# Minibinder mutations against a bacterial DUF4445 domain-containing protein

Target sequence: MNVLSGNISSMIFKQVVTGGMGDITLDSGLLNVFMELDGRKNLGMVAQKTGLNMGEIRNAISKLLKMKLVESSTENILMVEGEFFNFLNAQLSLAVGPIAGVLIEDEIVNMGHGIASFPASKAAELVEIISMTIEHEEKRSVFKVSMVKKLKEKGY

Starting binder: SIVRFTFSDGSRIVLRYDPRAPLRDVLARMRREARRRGIVLRPNGDIRMQPGPEGFTEEELRELAAQ

Predicted structure:
Amino acid sequence: MNVLSGNISSMIFKQVVTGGMGDITLDSGLLNVFMELDGRKNLGMVAQKTGLNMGEIRNAISKLLKMKLVESSTENILMVEGEFFNFLNAQLSLAVGPIAGVLIEDEIVNMGHGIASFPASKAAELVEIISMTIEHEEKRSVFKVSMVKKLKEKGY
Amino acid sequence: SIVRFTFSDGSRIVLRYDPRAPLRDVLARMRREARRRGIVLRPNGDIRMQPGPEGFTEEELRELAAQ
């Protein structure tokens, strides 16, 4: 029950797979929140999608937990830090020049994200895709070695 | 498995479902069917979910057989 203390906007919840459910009752507001809990969106995003404030979200999550319809996701979505993107830009610039920033931004958007909210679990994929834009094999190898080291350092 | 949803206006929807599937899938099917039938979901209206077949009417069982 202490899991809902403090700021909850970064927490992620997912639905419990049903089997042999008993008689339950939901209202439309609670149902709307429940339908957004996919184990990927944090509660801040759920609030935006449902139009509810964080107090209302907290109440809804508390009810869903009590009914055992949801659980906190063990996959906390760690976001990539700006320092990593600065490093990525610097390394890619060595290989492709000043268009590096455009290439990075374009791929982040193509993957369905924004630079301020890019999940760490996809950082390795981003690096691999961007590496394919480097035509010169030696430059590509240098880029990949540097970025693999950085990914390991950050725990991505 | 079978389930009955009862809405605040007294309307009822019965569905077959796979108990291994996520509850979200069953609820999405229920919402689509409610929309198709013109059932209005009031903001504070309850939606009661009752597993069957205990207490299901003959009409409800007939509806399930047609699915």

All structures and outcomes here were computed, and none was measured in a laboratory.

## R24H and G45L

Together, R24H and G45L improved predicted binding, and this mutant became the template. In the binder's first helix, H24 lay against target Q15 and M35, as arginine had. In a binder loop, G45 had only grazed the target, whereas L45 made a backbone hydrogen bond with target S28. Binder L41 and I47 also engaged S28, although binder R31 lost its hydrogen bond to target N32, and binder D46 moved from target T25 toward the like-charged D27. Leucine, less flexible than glycine, may have steadied the loop, but neither mutation was tested alone.

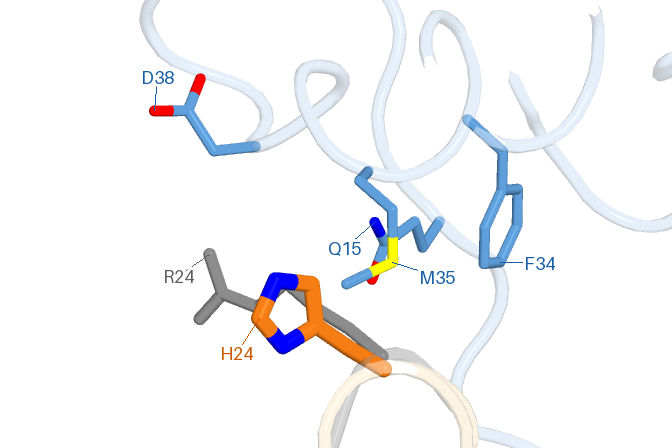
R24H beside target Q15, F34, M35 and D38, with the old side chain in gray, the new one in orange and target residues in blue. Only one of the repeated predictions is pictured each time, with dashes for its possible hydrogen bonds; some don't hold up in repeat predictions, and the text doesn't count them.

## L23F

The L23F mutant was predicted to bind far less strongly than the template. Binder L23, in the first helix, had nestled against target M21 and F34, and with phenylalanine no reliable binding arrangement emerged. Both side chains are hydrophobic, so the ring's size or shape was the likely difficulty.

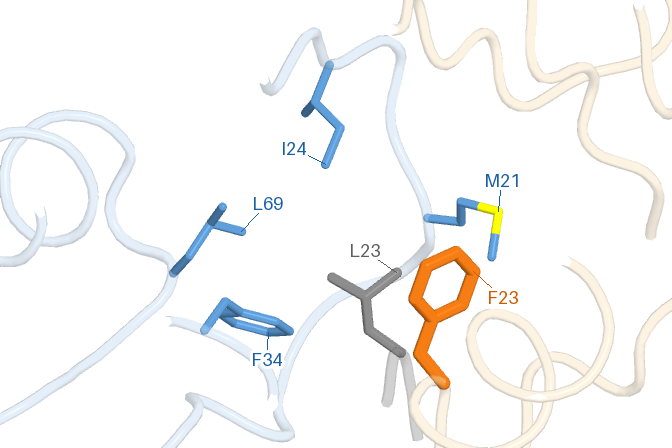
L23F laid onto the template's pose, with target M21, I24, F34 and L69.

## Y17W and N44D

Y17W with N44D marked a predicted regression from the template. On the binder's second strand, tryptophan rested on target M21 just as tyrosine had, and loop residue 44 still only brushed target D27. An aspartate near D27 could be repelled, but the unchanged contacts did not explain the result.

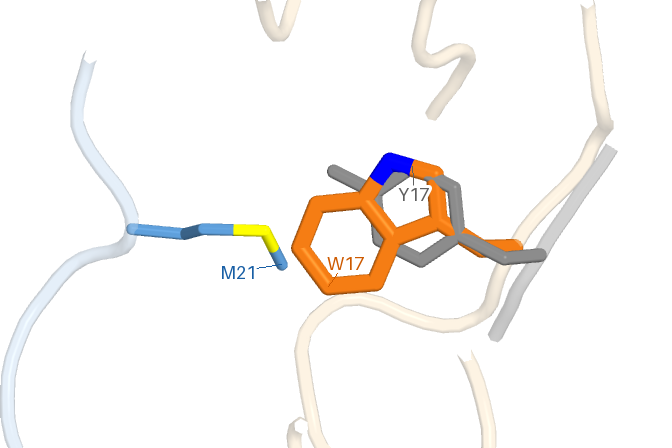
Y17W next to target M21.

## L23R and P51A

Giving the binder L23R and P51A brought a loss of predicted binding. R23 kept leucine's contacts with target M21 and F34 and added a hydrogen bond to the backbone of target G20. On the binder's third strand, A51 traded proline's packing against target M21 and G22 for a backbone hydrogen bond with G22. The new bonds may not have repaid the cost of placing a charge on a hydrophobic patch and removing proline's ring.

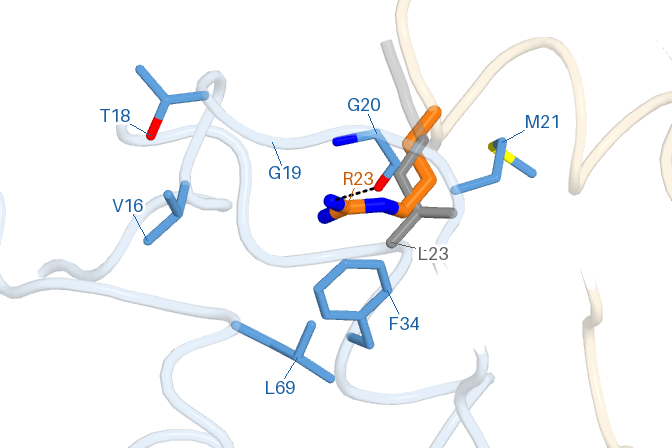
L23R among target V16, T18, G20, M21, F34 and L69.

## R31P

The R31P mutant was expected to bind much more weakly. In the binder's first helix, the long arginine side chain had lain across target L31 and M35, while proline held no lasting contact. Binder L27 also lost target M35, and binder L41 and P43 lost their hydrogen bonds to target S28, though binder R42 gained one. Proline lacks the amide hydrogen a helix needs, so it probably distorted the helix and shifted the following loop.

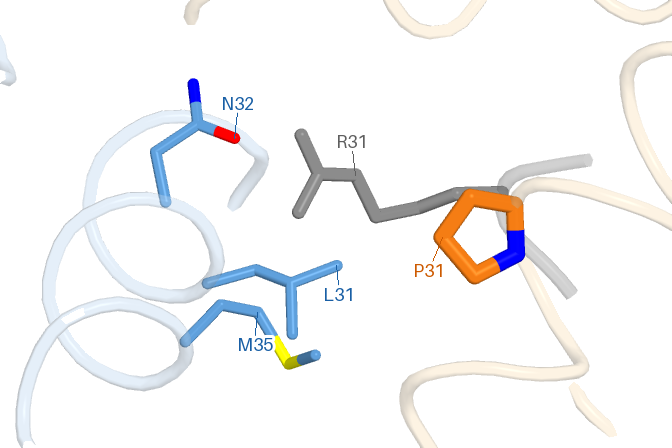
R31P with target L31, N32 and M35.

## L27F

L27F was a large predicted improvement and was carried into the template. Leucine at this position in the binder's first helix had touched target L31, F34 and M35. Phenylalanine kept those partners and also reached L26 on the target's strand. The ring apparently filled hydrophobic space that leucine had left open between the target's helix and strand.

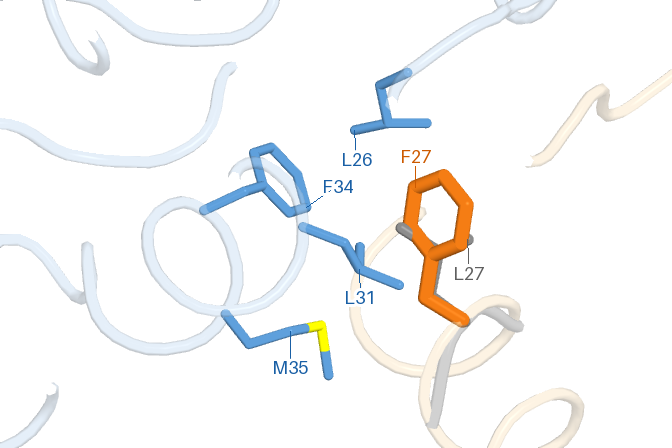
L27F among target L26, L31, F34 and M35.

## L23S and V26I

With L23S and V26I, the modelled result was a severe loss of binding. Serine gave up target M21 and F34, instead hydrogen bonding to target V16 and T18. In the same binder helix, residue 26 went from skimming target M21 to skimming T18. Nearby binder residues gained contacts with target T18 and G19, while binder H24 came off target Q15. This end of the binder seemed to have shifted, exchanging hydrophobic burial for less useful polar contacts.

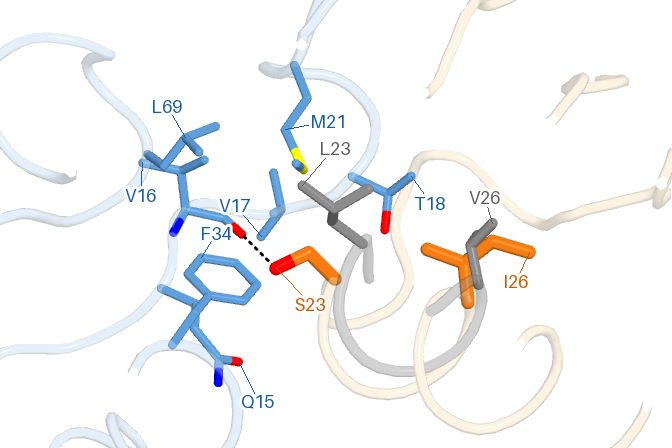
L23S and V26I near target Q15, V16, T18, M21 and F34.

## V26P and L45K

The V26P and L45K mutant was predicted to bind far less strongly. P26 sat closer against target M21 than valine had, but binder F27 lost target M35. K45 lacked leucine's backbone hydrogen bond with target S28, and binder L41 lost its own, while binder D46 moved from target D27 back to T25. A proline in the helix, a loosened loop or both could have been responsible.

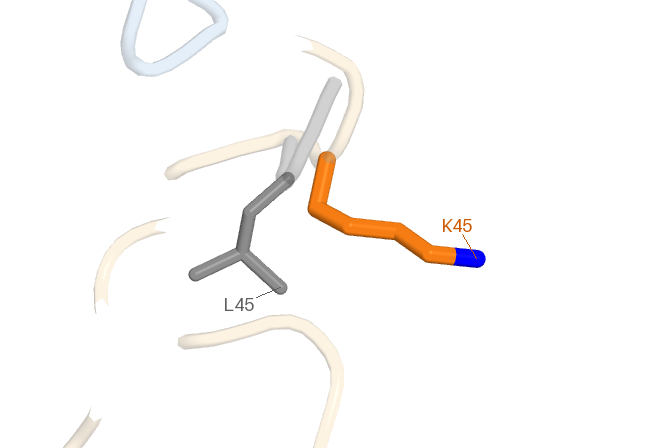
L45K, with no target residue close enough to be drawn.

## L23M and R48K

L23M with R48K fell behind the template in predicted binding. Methionine kept target M21 but lost F34. On the binder's third strand, R48 had formed a salt bridge with target D23, which lysine only grazed, although binder Q50 now touched it. Both mutations looked conservative, yet each gave up a contact that may have depended on shape: leucine's branching and arginine's broad charged tip.

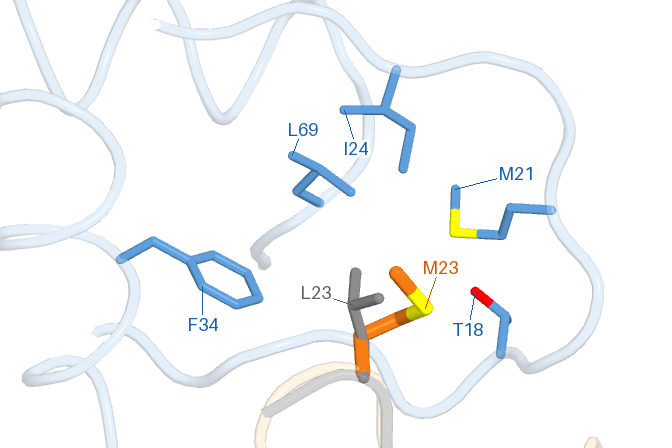
L23M with target T18, M21, I24, F34 and L69.

## Y17K and P51L

Introducing Y17K and P51L reduced predicted binding. Binder Y17 had covered target M21, whereas lysine found no steady partner. Binder residue 51 switched from target G22, as proline, to M21, as leucine. A flexible, charged lysine was probably a poor cover for methionine, though its effect could not be separated from the loss of proline.

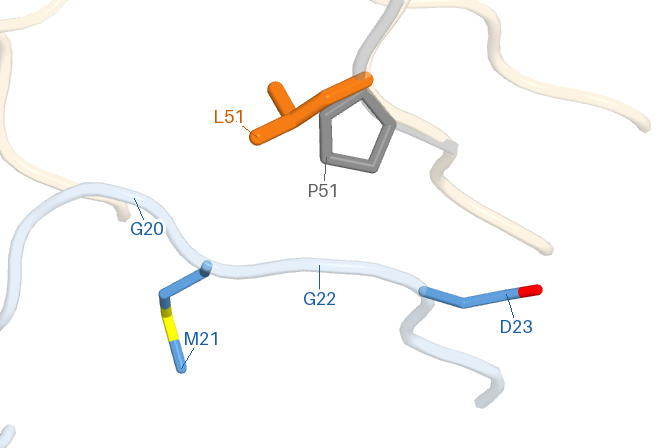
P51L beside target G20, M21, G22 and D23.

## P22V and D46I

The P22V and D46I mutant was expected to bind more strongly, and it became the template. In the loop before the binder's first helix, proline had made no persistent contact, while valine leaned on target V17. On the third strand, binder D46 had placed a negative charge near target D27, and isoleucine packed against that residue instead. Added hydrophobic contact and relief of repulsion were both plausible contributors.

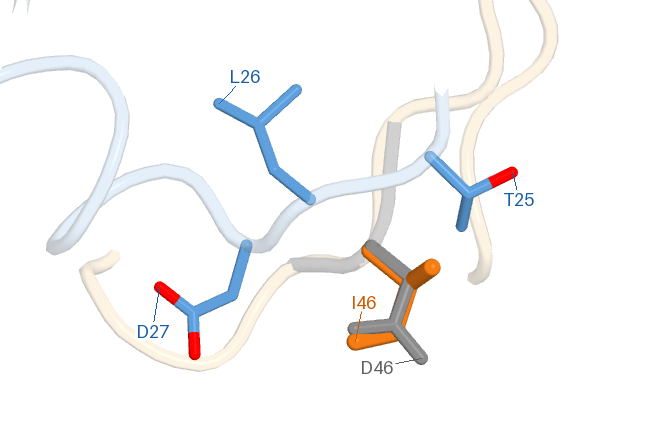
D46I alongside target T25, L26 and D27.

## L41R and P43V

L41R with P43V was a steep predicted regression. In the template, these binder loop residues had made backbone hydrogen bonds, L41 to target S28 and P43 to target S28 and G29. The mutant could not be placed on the target with confidence. The original side chains may have held the loop in the shape those bonds required.

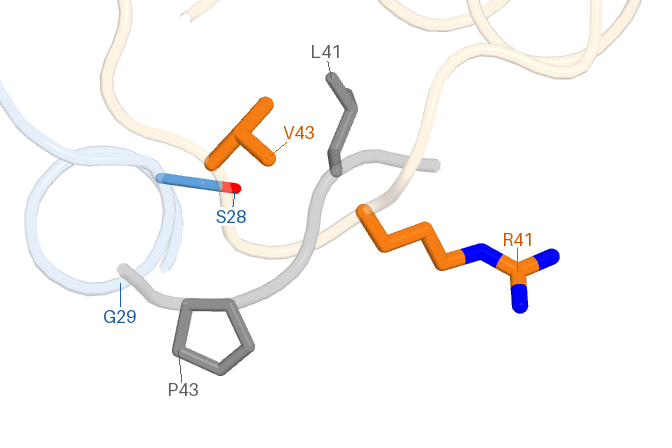
P43V and L41R laid onto the template's pose, with target S28 and G29.

## V22Y and L45Q

Adding V22Y and L45Q caused a large drop in computed binding. Tyrosine still touched target V17, and glutamine kept the backbone hydrogen bond with target S28. Elsewhere, target L26 lost binder F27 and gained binder I47, and binder P51 left target M21. The bulkier ring or the polar loop residue may have altered the binder's seating, but these modest changes did not readily explain so large a drop.

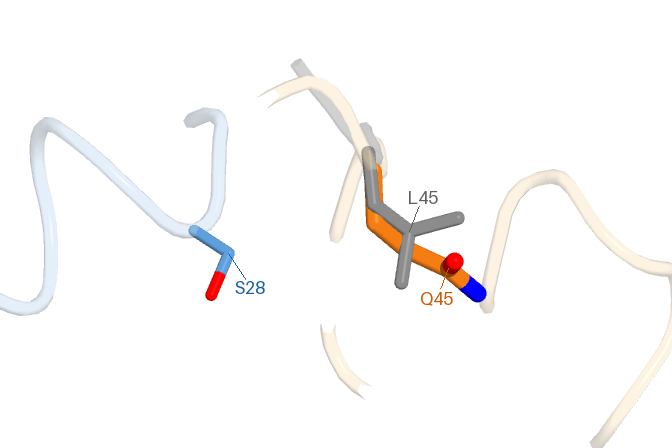
L45Q near target S28.

## V22H and I47V

The V22H and I47V mutant was predicted to bind less strongly. Histidine stayed on target V17. On the binder's third strand, V47 retained the backbone hydrogen bond with target L26 but lost isoleucine's packing against target S28, consistent with its shorter side chain. Binder H24 also lost a hydrogen bond to target Q15. Either mutation could have loosened the fit.

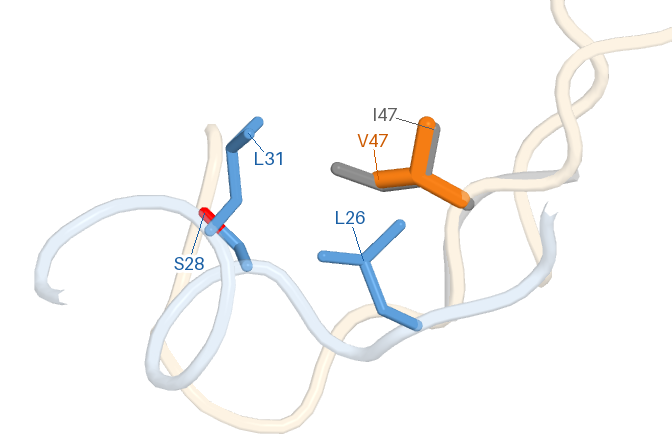
I47V with target L26, S28 and L31.

## L45I

L45I left predicted binding about level with the template, which kept its leucine. Isoleucine made the same backbone hydrogen bond with target S28. Because this contact ran through the main chain, a similar hydrophobic side chain apparently served about as well.

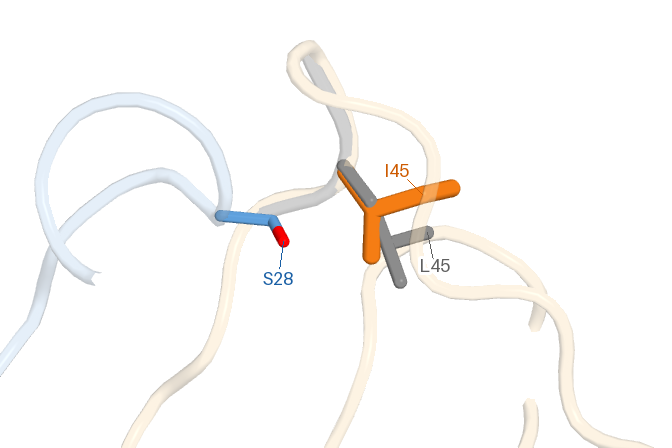
L45I near target S28.

## F27H and N44M

Taking on F27H and N44M led to a heavy loss of predicted binding, with no dependable model of the complex. Binder F27 had been set among target L26, L31, F34 and M35, whereas binder N44 had hardly met target D27. A smaller, polar ring in that hydrophobic site was the likelier cause, although N44M was not tested separately.

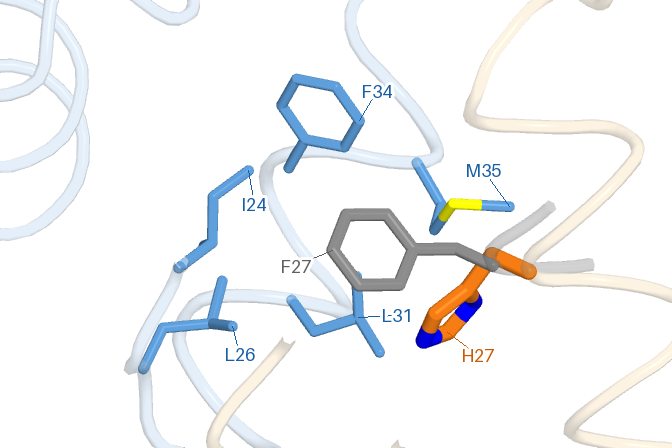
F27H laid onto the template's pose, with target I24, L26, L31, F34 and M35.

## L23Y and M30Y

The L23Y and M30Y mutant was expected to bind far more weakly. Y23 kept leucine's contacts with target M21, I24 and F34, reached target L69 and hydrogen bonded to the backbone of target G22. Further along the binder's helix, Y30 pressed on target L31, which methionine had only brushed. Binder F27, however, shifted from target L26 to I24. Despite the added contacts, the larger rings may have crowded the helix out of its preferred position.

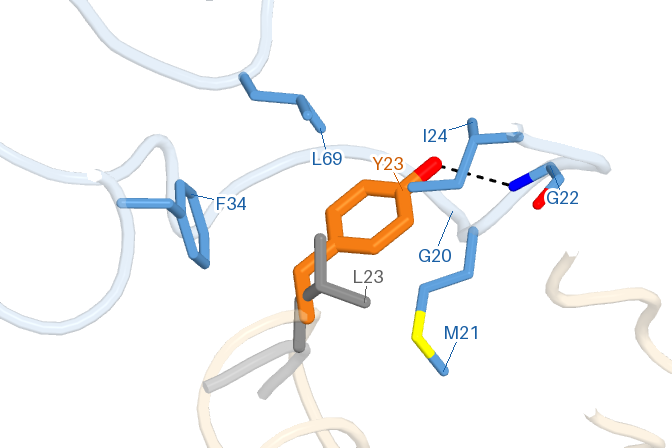
L23Y among target M21, G22, I24, F34 and L69.

## L45R and P51L

L45R with P51L fell far below the template in predicted binding. Binder L45 had hydrogen bonded through its backbone to target S28, and binder P51 had rested on target M21 and G22. The mutant had no trustworthy bound structure. These positions flanked the binder's third strand, so changing both may have unsettled its pairing with the target.

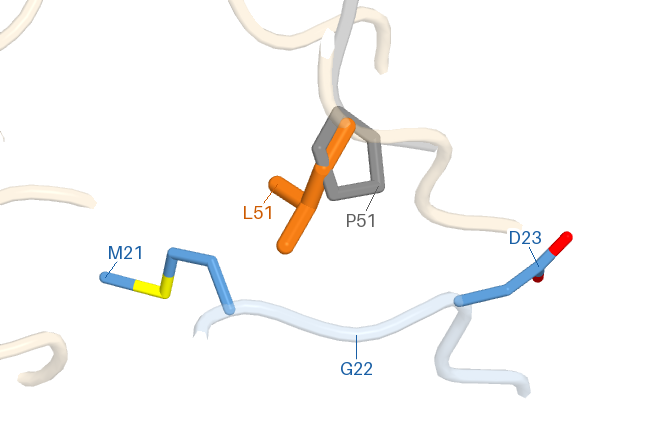
P51L laid onto the template's pose, with target M21, G22 and D23.

## The final design and what the target favored

The best design carried P22V, R24H, L27F, G45L and D46I. It was predicted to bind far better than the starting binder, with a confidently modelled interface.

Final binder: SIVRFTFSDGSRIVLRYDPRAVLHDVFARMRREARRRGIVLRPNLIIRMQPGPEGFTEEELRELAAQ

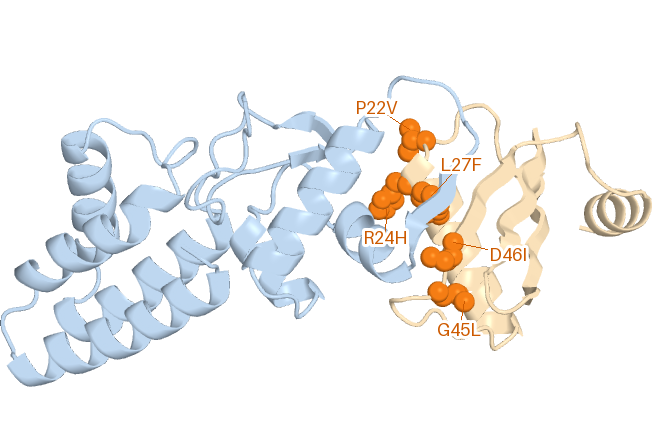
The whole final complex, with the target in pale blue, the binder in pale orange and the side chains that differ from the start as orange spheres.

The predictions favored a binder helix with closely fitted hydrophobic side chains. Phenylalanine at binder position 27, against target L26, L31, F34 and M35, gave the only gain traced to a single mutation. Position 23, against target M21, I24 and F34, favored leucine: every mutant that replaced it fared worse, though only L23F was tested alone. Around this core, binder Y17 and V26 covered target M21, V22 met target V17, H24 met target Q15 and M35, and R31 lay over target L31 and M35.

The predictions also favored strand pairing, with binder I47 and M49 hydrogen bonded to the backbone of target L26 and I24. Alongside, the best design had uncharged I46 beside target D27, R48 bridging to target D23, and P51 against target M21 and G22. The preceding binder loop held target S28 and G29 through the backbones of L41, P43 and residue 45, where leucine and isoleucine did about equally well.

The clearest things to avoid, by these predictions, were an aromatic ring at binder position 23 and proline within the first helix. Paired mutations also argued, less firmly, against polar residues at 27 or 45, larger rings at 22, and replacing Y17, L41, P43, I47, R48 or P51. Extra hydrogen bonds did not rescue mutants that disturbed the hydrophobic fit.